# Antibody substitutions against a BrnT family toxin

The only tryptophan of the target, a BrnT family toxin, lay on a strand where the starting antibody's light-chain CDR3 rested against it. The site also included several leucines and a scattering of acidic side chains. All structures were computed, as was every judgment of whether binding rose, fell or held steady; nothing was measured.

Target sequence: MKSFKIQYDKSKNAANKLKHKGISLAEAEPVFHDECALTLEDNDHDEQRWITLGLDAKGRVLAVAYSYREANVVRIISARLATPSERRAYFQEA

Starting antibody Fv: VH: QVQLVQSGAEVKKPGASVKVSCKASGYTFTDYTMNWVRQAPGQGLEWMGEIRADDGKTYYDEKFQGRVTMTRDTSISTAYMELSRLRSDDTAVYYCARSRLWSTNIFEYWGQGTTVTVSS VL: DIQMTQSPSFLSASVGDRVTITCRASQSLINELAWYQQKPEKAPKRLIYKAKSLQSGVPSRFSGSGSGTEFTLTISSLQPEDFATYYCQQGLMRPYTFGQGTKLEIK

Computed backbone of the complex, before any changes:
């Protein structure tokens, strides 16, 4: 497994919980170790971002928005439960 | 069984336009993204752009921005790629290739290819 | 844009040989890498996705390895039907670029 660093702002951690049904940015970290995760580049922003659908430690499918600060450093922007459509995509055979 | 069937070969003069169709079957068309990839004679593969079948949103390689238009008709499960102001170096085989709506970056099924020849 | 460089560009080998093709990316892909096989006048066929996952129906003699910036396709024992051109392709960011190809021919 290639090692990389995951970062997030602690104040955004609490804000994410309030905005997204109690989900913290810290809870999104396991998503980056999900070998079945789906990643899509998000070109709707001025800066480059990605969204990854993957499982957290509780077995929930999360949608995690993030950016790269360096080739091996990821900064989490937000985390939320996947929508029903996103869950269907995640469980769809590749 | 998933199938992507493309329109037939085209011969065009420089300055003309070409529109290639890709009819999909064997799956729910609006759950996927259609990609267009071309290959000049003796050369490698070149991604041109994509269209999401559900809402029609497109992304084009900068190289083709302003000359390419990708559309789809969900009622007949068909995607289209139109390339305008053709030049001789646009001579290539043009492929449609399906990817998942999420993870549009991996092309699991390909059409048979459409040869476009641009010559004076 | 992410540059994808394959090596070698051309490879001559015999039936039964073990063959390795390398793909290098100009920045980390993590695992967003696919391998394709293309025979003359045919569309490409996906062999490997997510760097290491074997496409259903692809013989087990094909395997993928690597992560980050360097990836390898291995054919453990070449068969006559494996003589083709092979491409890697990154799926991390647009435009989704391909390697230049590796033409594998019979010796």

Antibody residues are marked heavy or light and numbered sequentially along each chain, not by an antibody scheme. Each mutant was built on, and compared with, the current lead, which at first was the starting design.

1. Light Arg94Leu replaced a CDR3 arginine that formed a salt bridge and backbone hydrogen bonds with target Glu41, plus a hydrogen bond to target Asn43. Computed binding went down, and the mutant was set aside. The complex could not be modelled reliably, but leucine cannot pair with a carboxylate, so the salt bridge probably mattered.

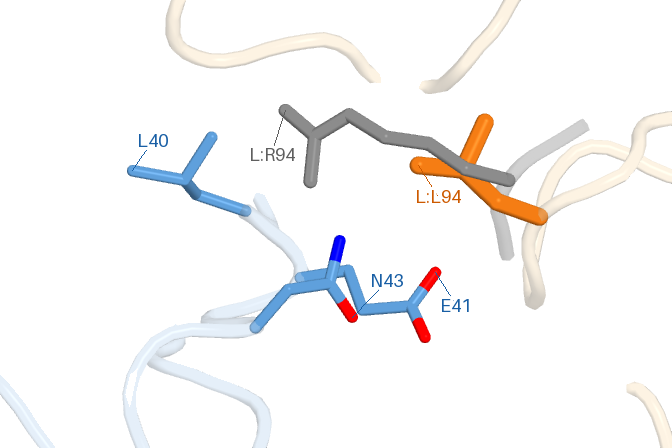
Light Arg94Leu, with the old side chain in gray, the new in orange, and target Leu40, Glu41 and Asn43 in blue. Only one of the repeated predictions is pictured each time, with dashes for its possible hydrogen bonds; the text counts only contacts that most of the models share.

2. Heavy Ser103Asp was paired with light Arg94Ser. The original serine only grazed target Leu38 and Thr39, while the arginine held target Glu41 and Asn43. The pair was predicted to be deleterious and was dropped. No dependable structure emerged, though both substitutions made the antibody more negative, plausibly a poor match for this acidic site.

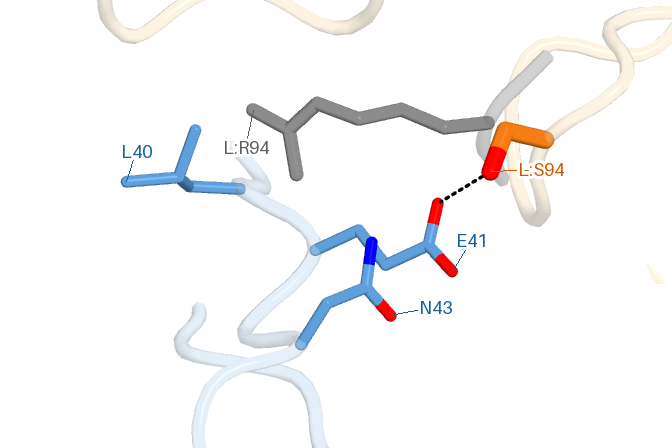
Light Arg94Ser beside target Leu40, Glu41 and Asn43.

3. Light Ser28Trp changed a CDR1 serine that lay against target Ala71. The predicted gain was large, and this mutant became the current lead. The tryptophan covered target Ser3, Phe4 and Asn72, and its backbone hydrogen-bonded to target Tyr68 and Ala71. Light Asn31 gained bonds to the backbone of target Glu35 and Ala37, although light Arg94 lost target Asn43. The broad indole probably buried surface that serine could not reach.

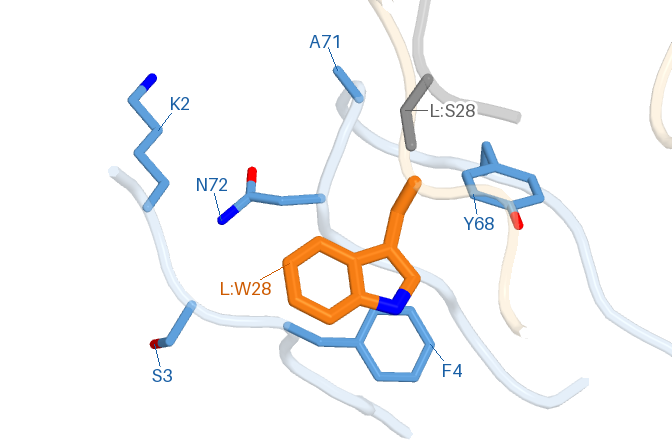
Light Ser28Trp among target Ser3, Phe4, Tyr68, Ala71 and Asn72.

4. Heavy Arg100Thr came with light Ile30Phe. The CDR3 arginine had hydrogen-bonded to the backbone of target Ala89, and the CDR1 isoleucine had touched target Phe32. Computed binding went up, and both substitutions were kept. The threonine merely brushed target Glu93, whereas the phenylalanine met target Phe4, Phe32 and Val74; light Thr69 also reached target Met1. Fuller hydrophobic packing was a likely reason, but neither substitution was tested alone.

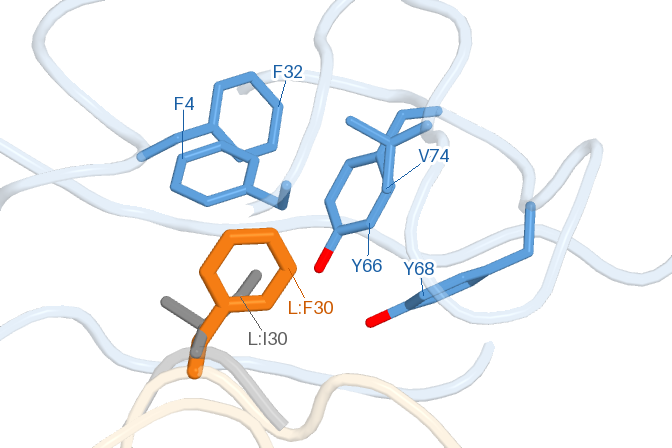
Light Ile30Phe with target Phe4, Phe32, Tyr68 and Val74.

5. Heavy Trp102Thr was combined with light Lys50Phe. The CDR3 tryptophan had nestled among target Leu38, Thr39, Leu40, Leu53 and Ala89, and the CDR2 lysine had bonded to the backbone of target Glu93. The mutant came out far behind in the prediction and was discarded. Threonine scarcely reached target Leu40, while phenylalanine contacted target Leu38. Uncovering the leucine-rich patch probably cost most, though the two effects were not separated.

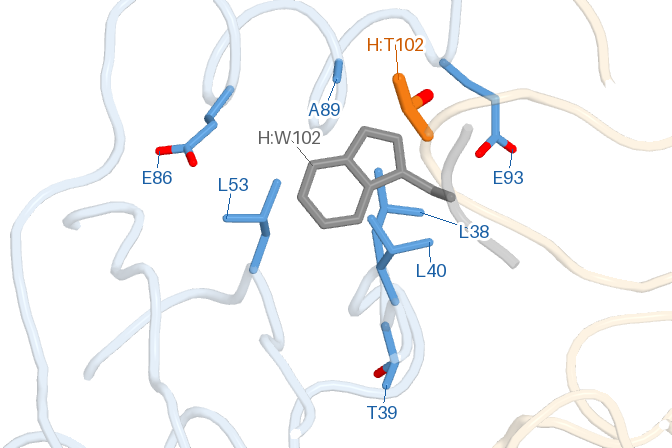
Heavy Trp102Thr with target Leu38, Thr39, Leu40, Leu53 and Ala89.

6. Heavy Thr100His and light Phe30Ile replaced a threonine that skimmed target Glu93 and a ring that contacted target Phe4, Phe32 and Val74. A predicted loss left the current lead in place. Histidine found no stable partner, and isoleucine retained only target Phe32. This again suggested a preference for the larger side chain at light position 30, without isolating it.

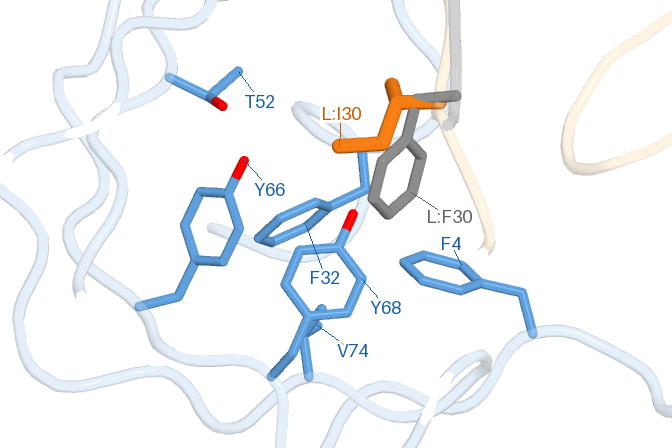
Light Phe30Ile near target Phe4, Phe32, Tyr68 and Val74.

7. Heavy Trp102Ser and light Arg94Lys altered the tryptophan on the target's leucine patch and the arginine bonded to target Glu41. Computed binding fell sharply, and neither was retained. Serine hardly touched target Leu40. Lysine lay against target Glu41 without the earlier salt bridge or hydrogen bonds, and heavy Lys57 lost its bridge to target Asp44. Both substitutions may have contributed: serine buries little surface, and lysine lacks arginine's branched array of hydrogen-bond donors.

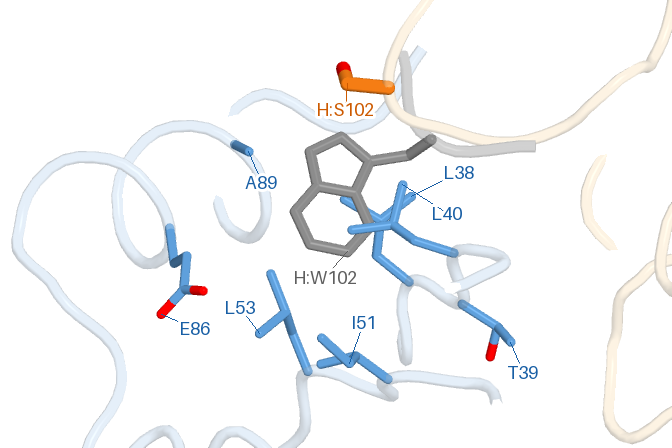
Heavy Trp102Ser with target Leu38, Leu40, Ile51 and Leu53.

8. Heavy Asn105Lys replaced a CDR3 asparagine hydrogen-bonded to target Glu93. It was predicted to be neutral, and the current lead stayed. The lysine made no persistent contact, suggesting that the original bond had contributed little.

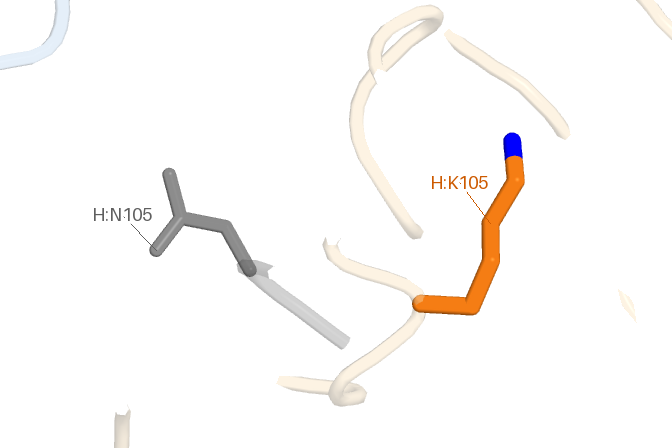
Heavy Asn105Lys, with the old binder laid onto the new pose and no target residue close enough to draw.

9. Light Trp28Asn was paired with light Phe30Tyr. The tryptophan had spanned target Met1 through Phe4 and Asn72, and the phenylalanine had touched target Phe4, Phe32 and Val74. The pair was predicted to be very harmful and was dropped. With no trustworthy model of the complex, explanations remained tentative: asparagine offers less packing surface, and tyrosine might have pushed a hydroxyl into a nonpolar cluster.

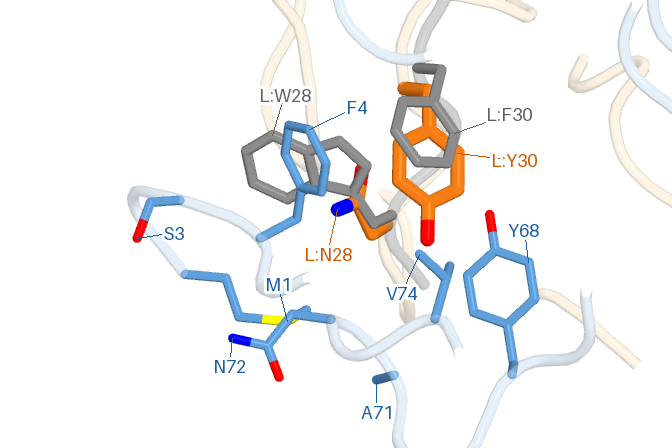
Light Trp28Asn and Phe30Tyr, laid onto the earlier design's pose, with target Met1, Phe4, Asn72 and Val74.

10. Heavy Ser103Leu accompanied light Gln27Trp. The serine had made hydrogen bonds to the backbone of target Thr39, and the CDR1 glutamine had rested on target Tyr68 and Ala71. Computed binding was about unchanged, so neither was adopted. Leucine lost those bonds and grazed target Leu38 and Glu93, while tryptophan kept the glutamine's partners. Either both positions tolerated bulk or opposing effects cancelled.

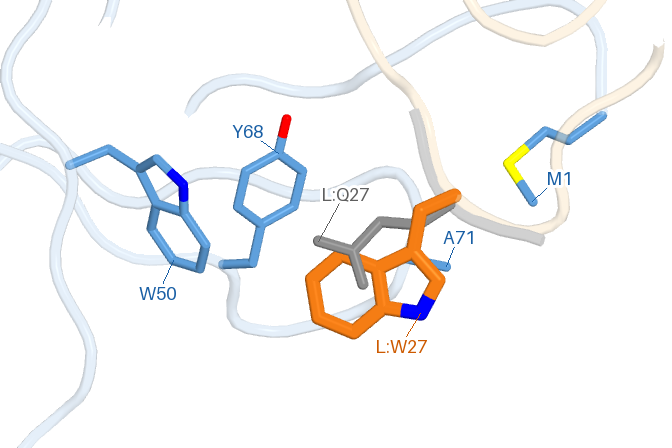
Light Gln27Trp with target Met1, Trp50, Tyr68 and Ala71.

11. Heavy Ser103Asp, now alone, changed the same CDR3 serine bonded to target Thr39. The result was a large predicted loss, and serine stayed. The aspartate lacked those bonds and sat close to target Glu93. Because the leucine mutant had also lost them without a net penalty, repulsion between the carboxylates was the likelier cause.

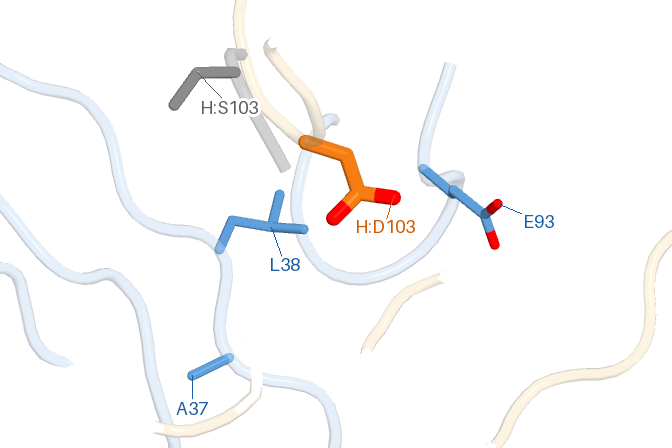
Heavy Ser103Asp near target Ala37, Leu38 and Glu93, with the old binder laid onto the new pose.

12. Heavy Thr104Pro replaced the next CDR3 residue, which leaned on target Leu38. The mutant came out behind in the prediction and was set aside. Proline touched target Leu40 instead, and light Arg94 lost a bond to the backbone of target Glu41. Proline restricts the backbone and lacks an amide hydrogen, so it may have disturbed the loop's fit.

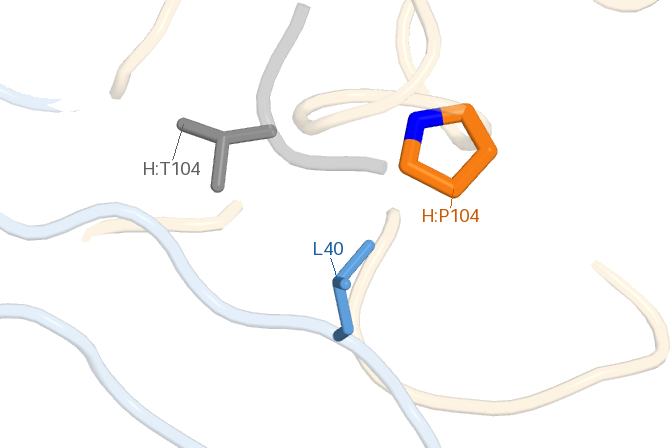
Heavy Thr104Pro beside target Leu40, with the old binder laid onto the new pose.

13. Light Glu32Asn changed a CDR1 glutamate that touched and hydrogen-bonded to target Thr39. It was predicted to be beneficial and joined the current lead. Asparagine made only glancing contact with that threonine, so the contacts did not explain the result. Removing a negative charge facing an acidic surface may have helped.

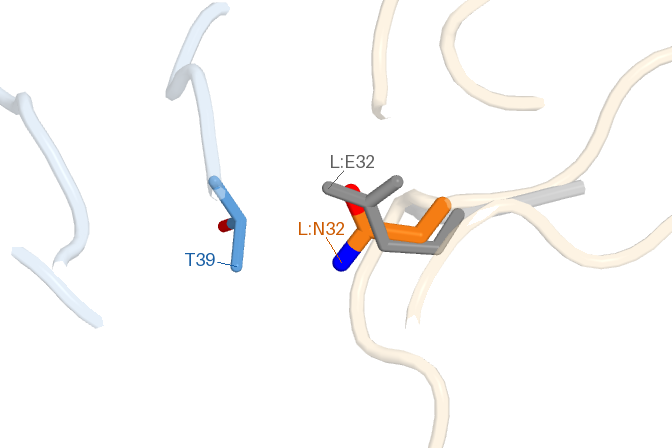
Light Glu32Asn beside target Thr39.

14. Light Trp28Ser restored the starting residue where the indole covered target Met1 through Phe4 and Asn72. Computed binding went down, and tryptophan stayed. Serine kept the backbone bonds to target Tyr68 and Ala71 but packed only against target Phe4, and heavy CDR3 lost some contacts with target Leu38 and Thr39. The indole's own packing therefore seemed to matter beyond those backbone bonds.

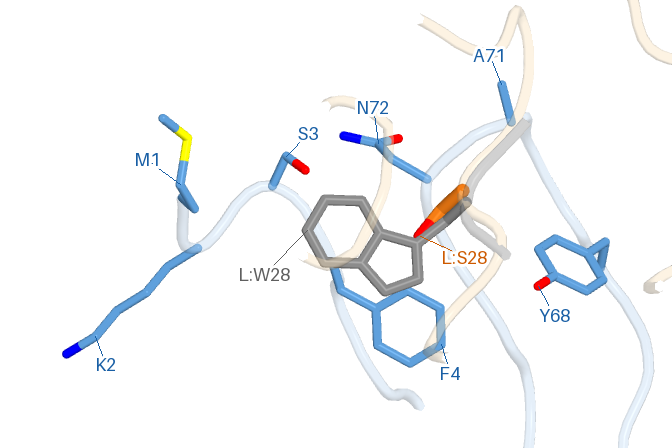
Light Trp28Ser among target Met1, Lys2, Ser3, Phe4 and Asn72.

15. Light Met93Tyr replaced a CDR3 methionine lying against target Trp50. It was predicted to be harmful and was not kept. Tyrosine still touched that tryptophan and added packing and a hydrogen bond with target Gln48, so the contacts offered no explanation. Flexible methionine may simply have fitted more comfortably than a rigid ring.

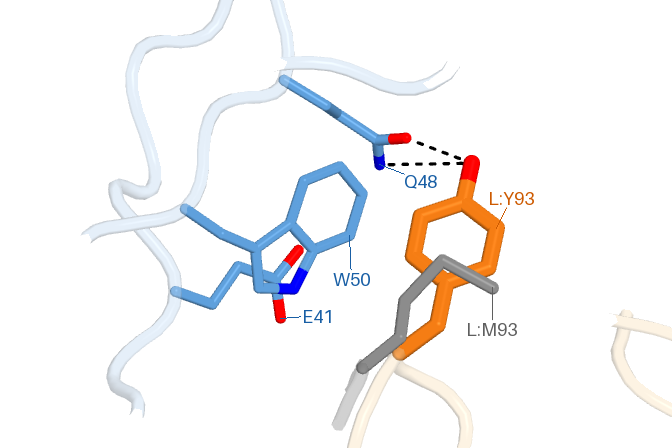
Light Met93Tyr with target Glu41, Gln48 and Trp50.

The best design overall was mutant 13, which carried heavy Arg100Thr with light Ser28Trp, Ile30Phe and Glu32Asn. It came out far ahead of the start in the prediction, with a confidently modelled interface.

Final antibody Fv: VH: QVQLVQSGAEVKKPGASVKVSCKASGYTFTDYTMNWVRQAPGQGLEWMGEIRADDGKTYYDEKFQGRVTMTRDTSISTAYMELSRLRSDDTAVYYCARSTLWSTNIFEYWGQGTTVTVSS VL: DIQMTQSPSFLSASVGDRVTITCRASQWLFNNLAWYQQKPEKAPKRLIYKAKSLQSGVPSRFSGSGSGTEFTLTISSLQPEDFATYYCQQGLMRPYTFGQGTKLEIK

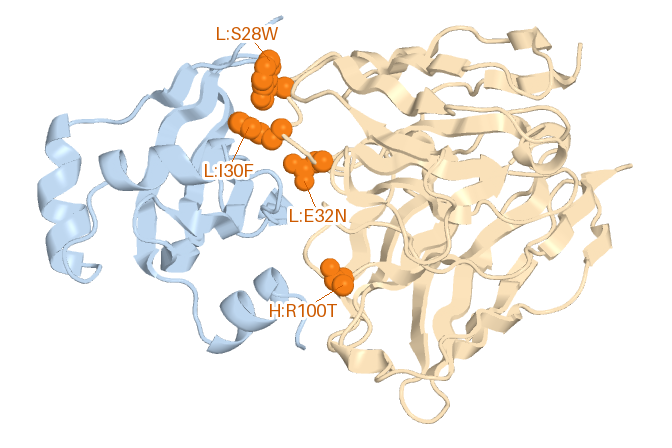
The whole final complex, with the target pale blue, the binder pale orange and side chains that differ from the start as orange spheres.

The predictions favored large aromatic side chains on two parts of this target. Light Trp28 covered the target's N-terminus, with light Phe30 nearby against target Phe4, Phe32 and Val74, while heavy Trp102 occupied the patch around target Leu38, Leu40, Ile51 and Leu53. Of these, only light Trp28 was tested alone. The predictions also preferred arginine at light 94 to pair with target Glu41, methionine over tyrosine at light 93 against target Trp50, and uncharged asparagine over glutamate at light 32. They disfavored mutants that shrank the aromatic anchors, placed proline at heavy 104, or brought a negative charge at heavy 103 near target Glu93.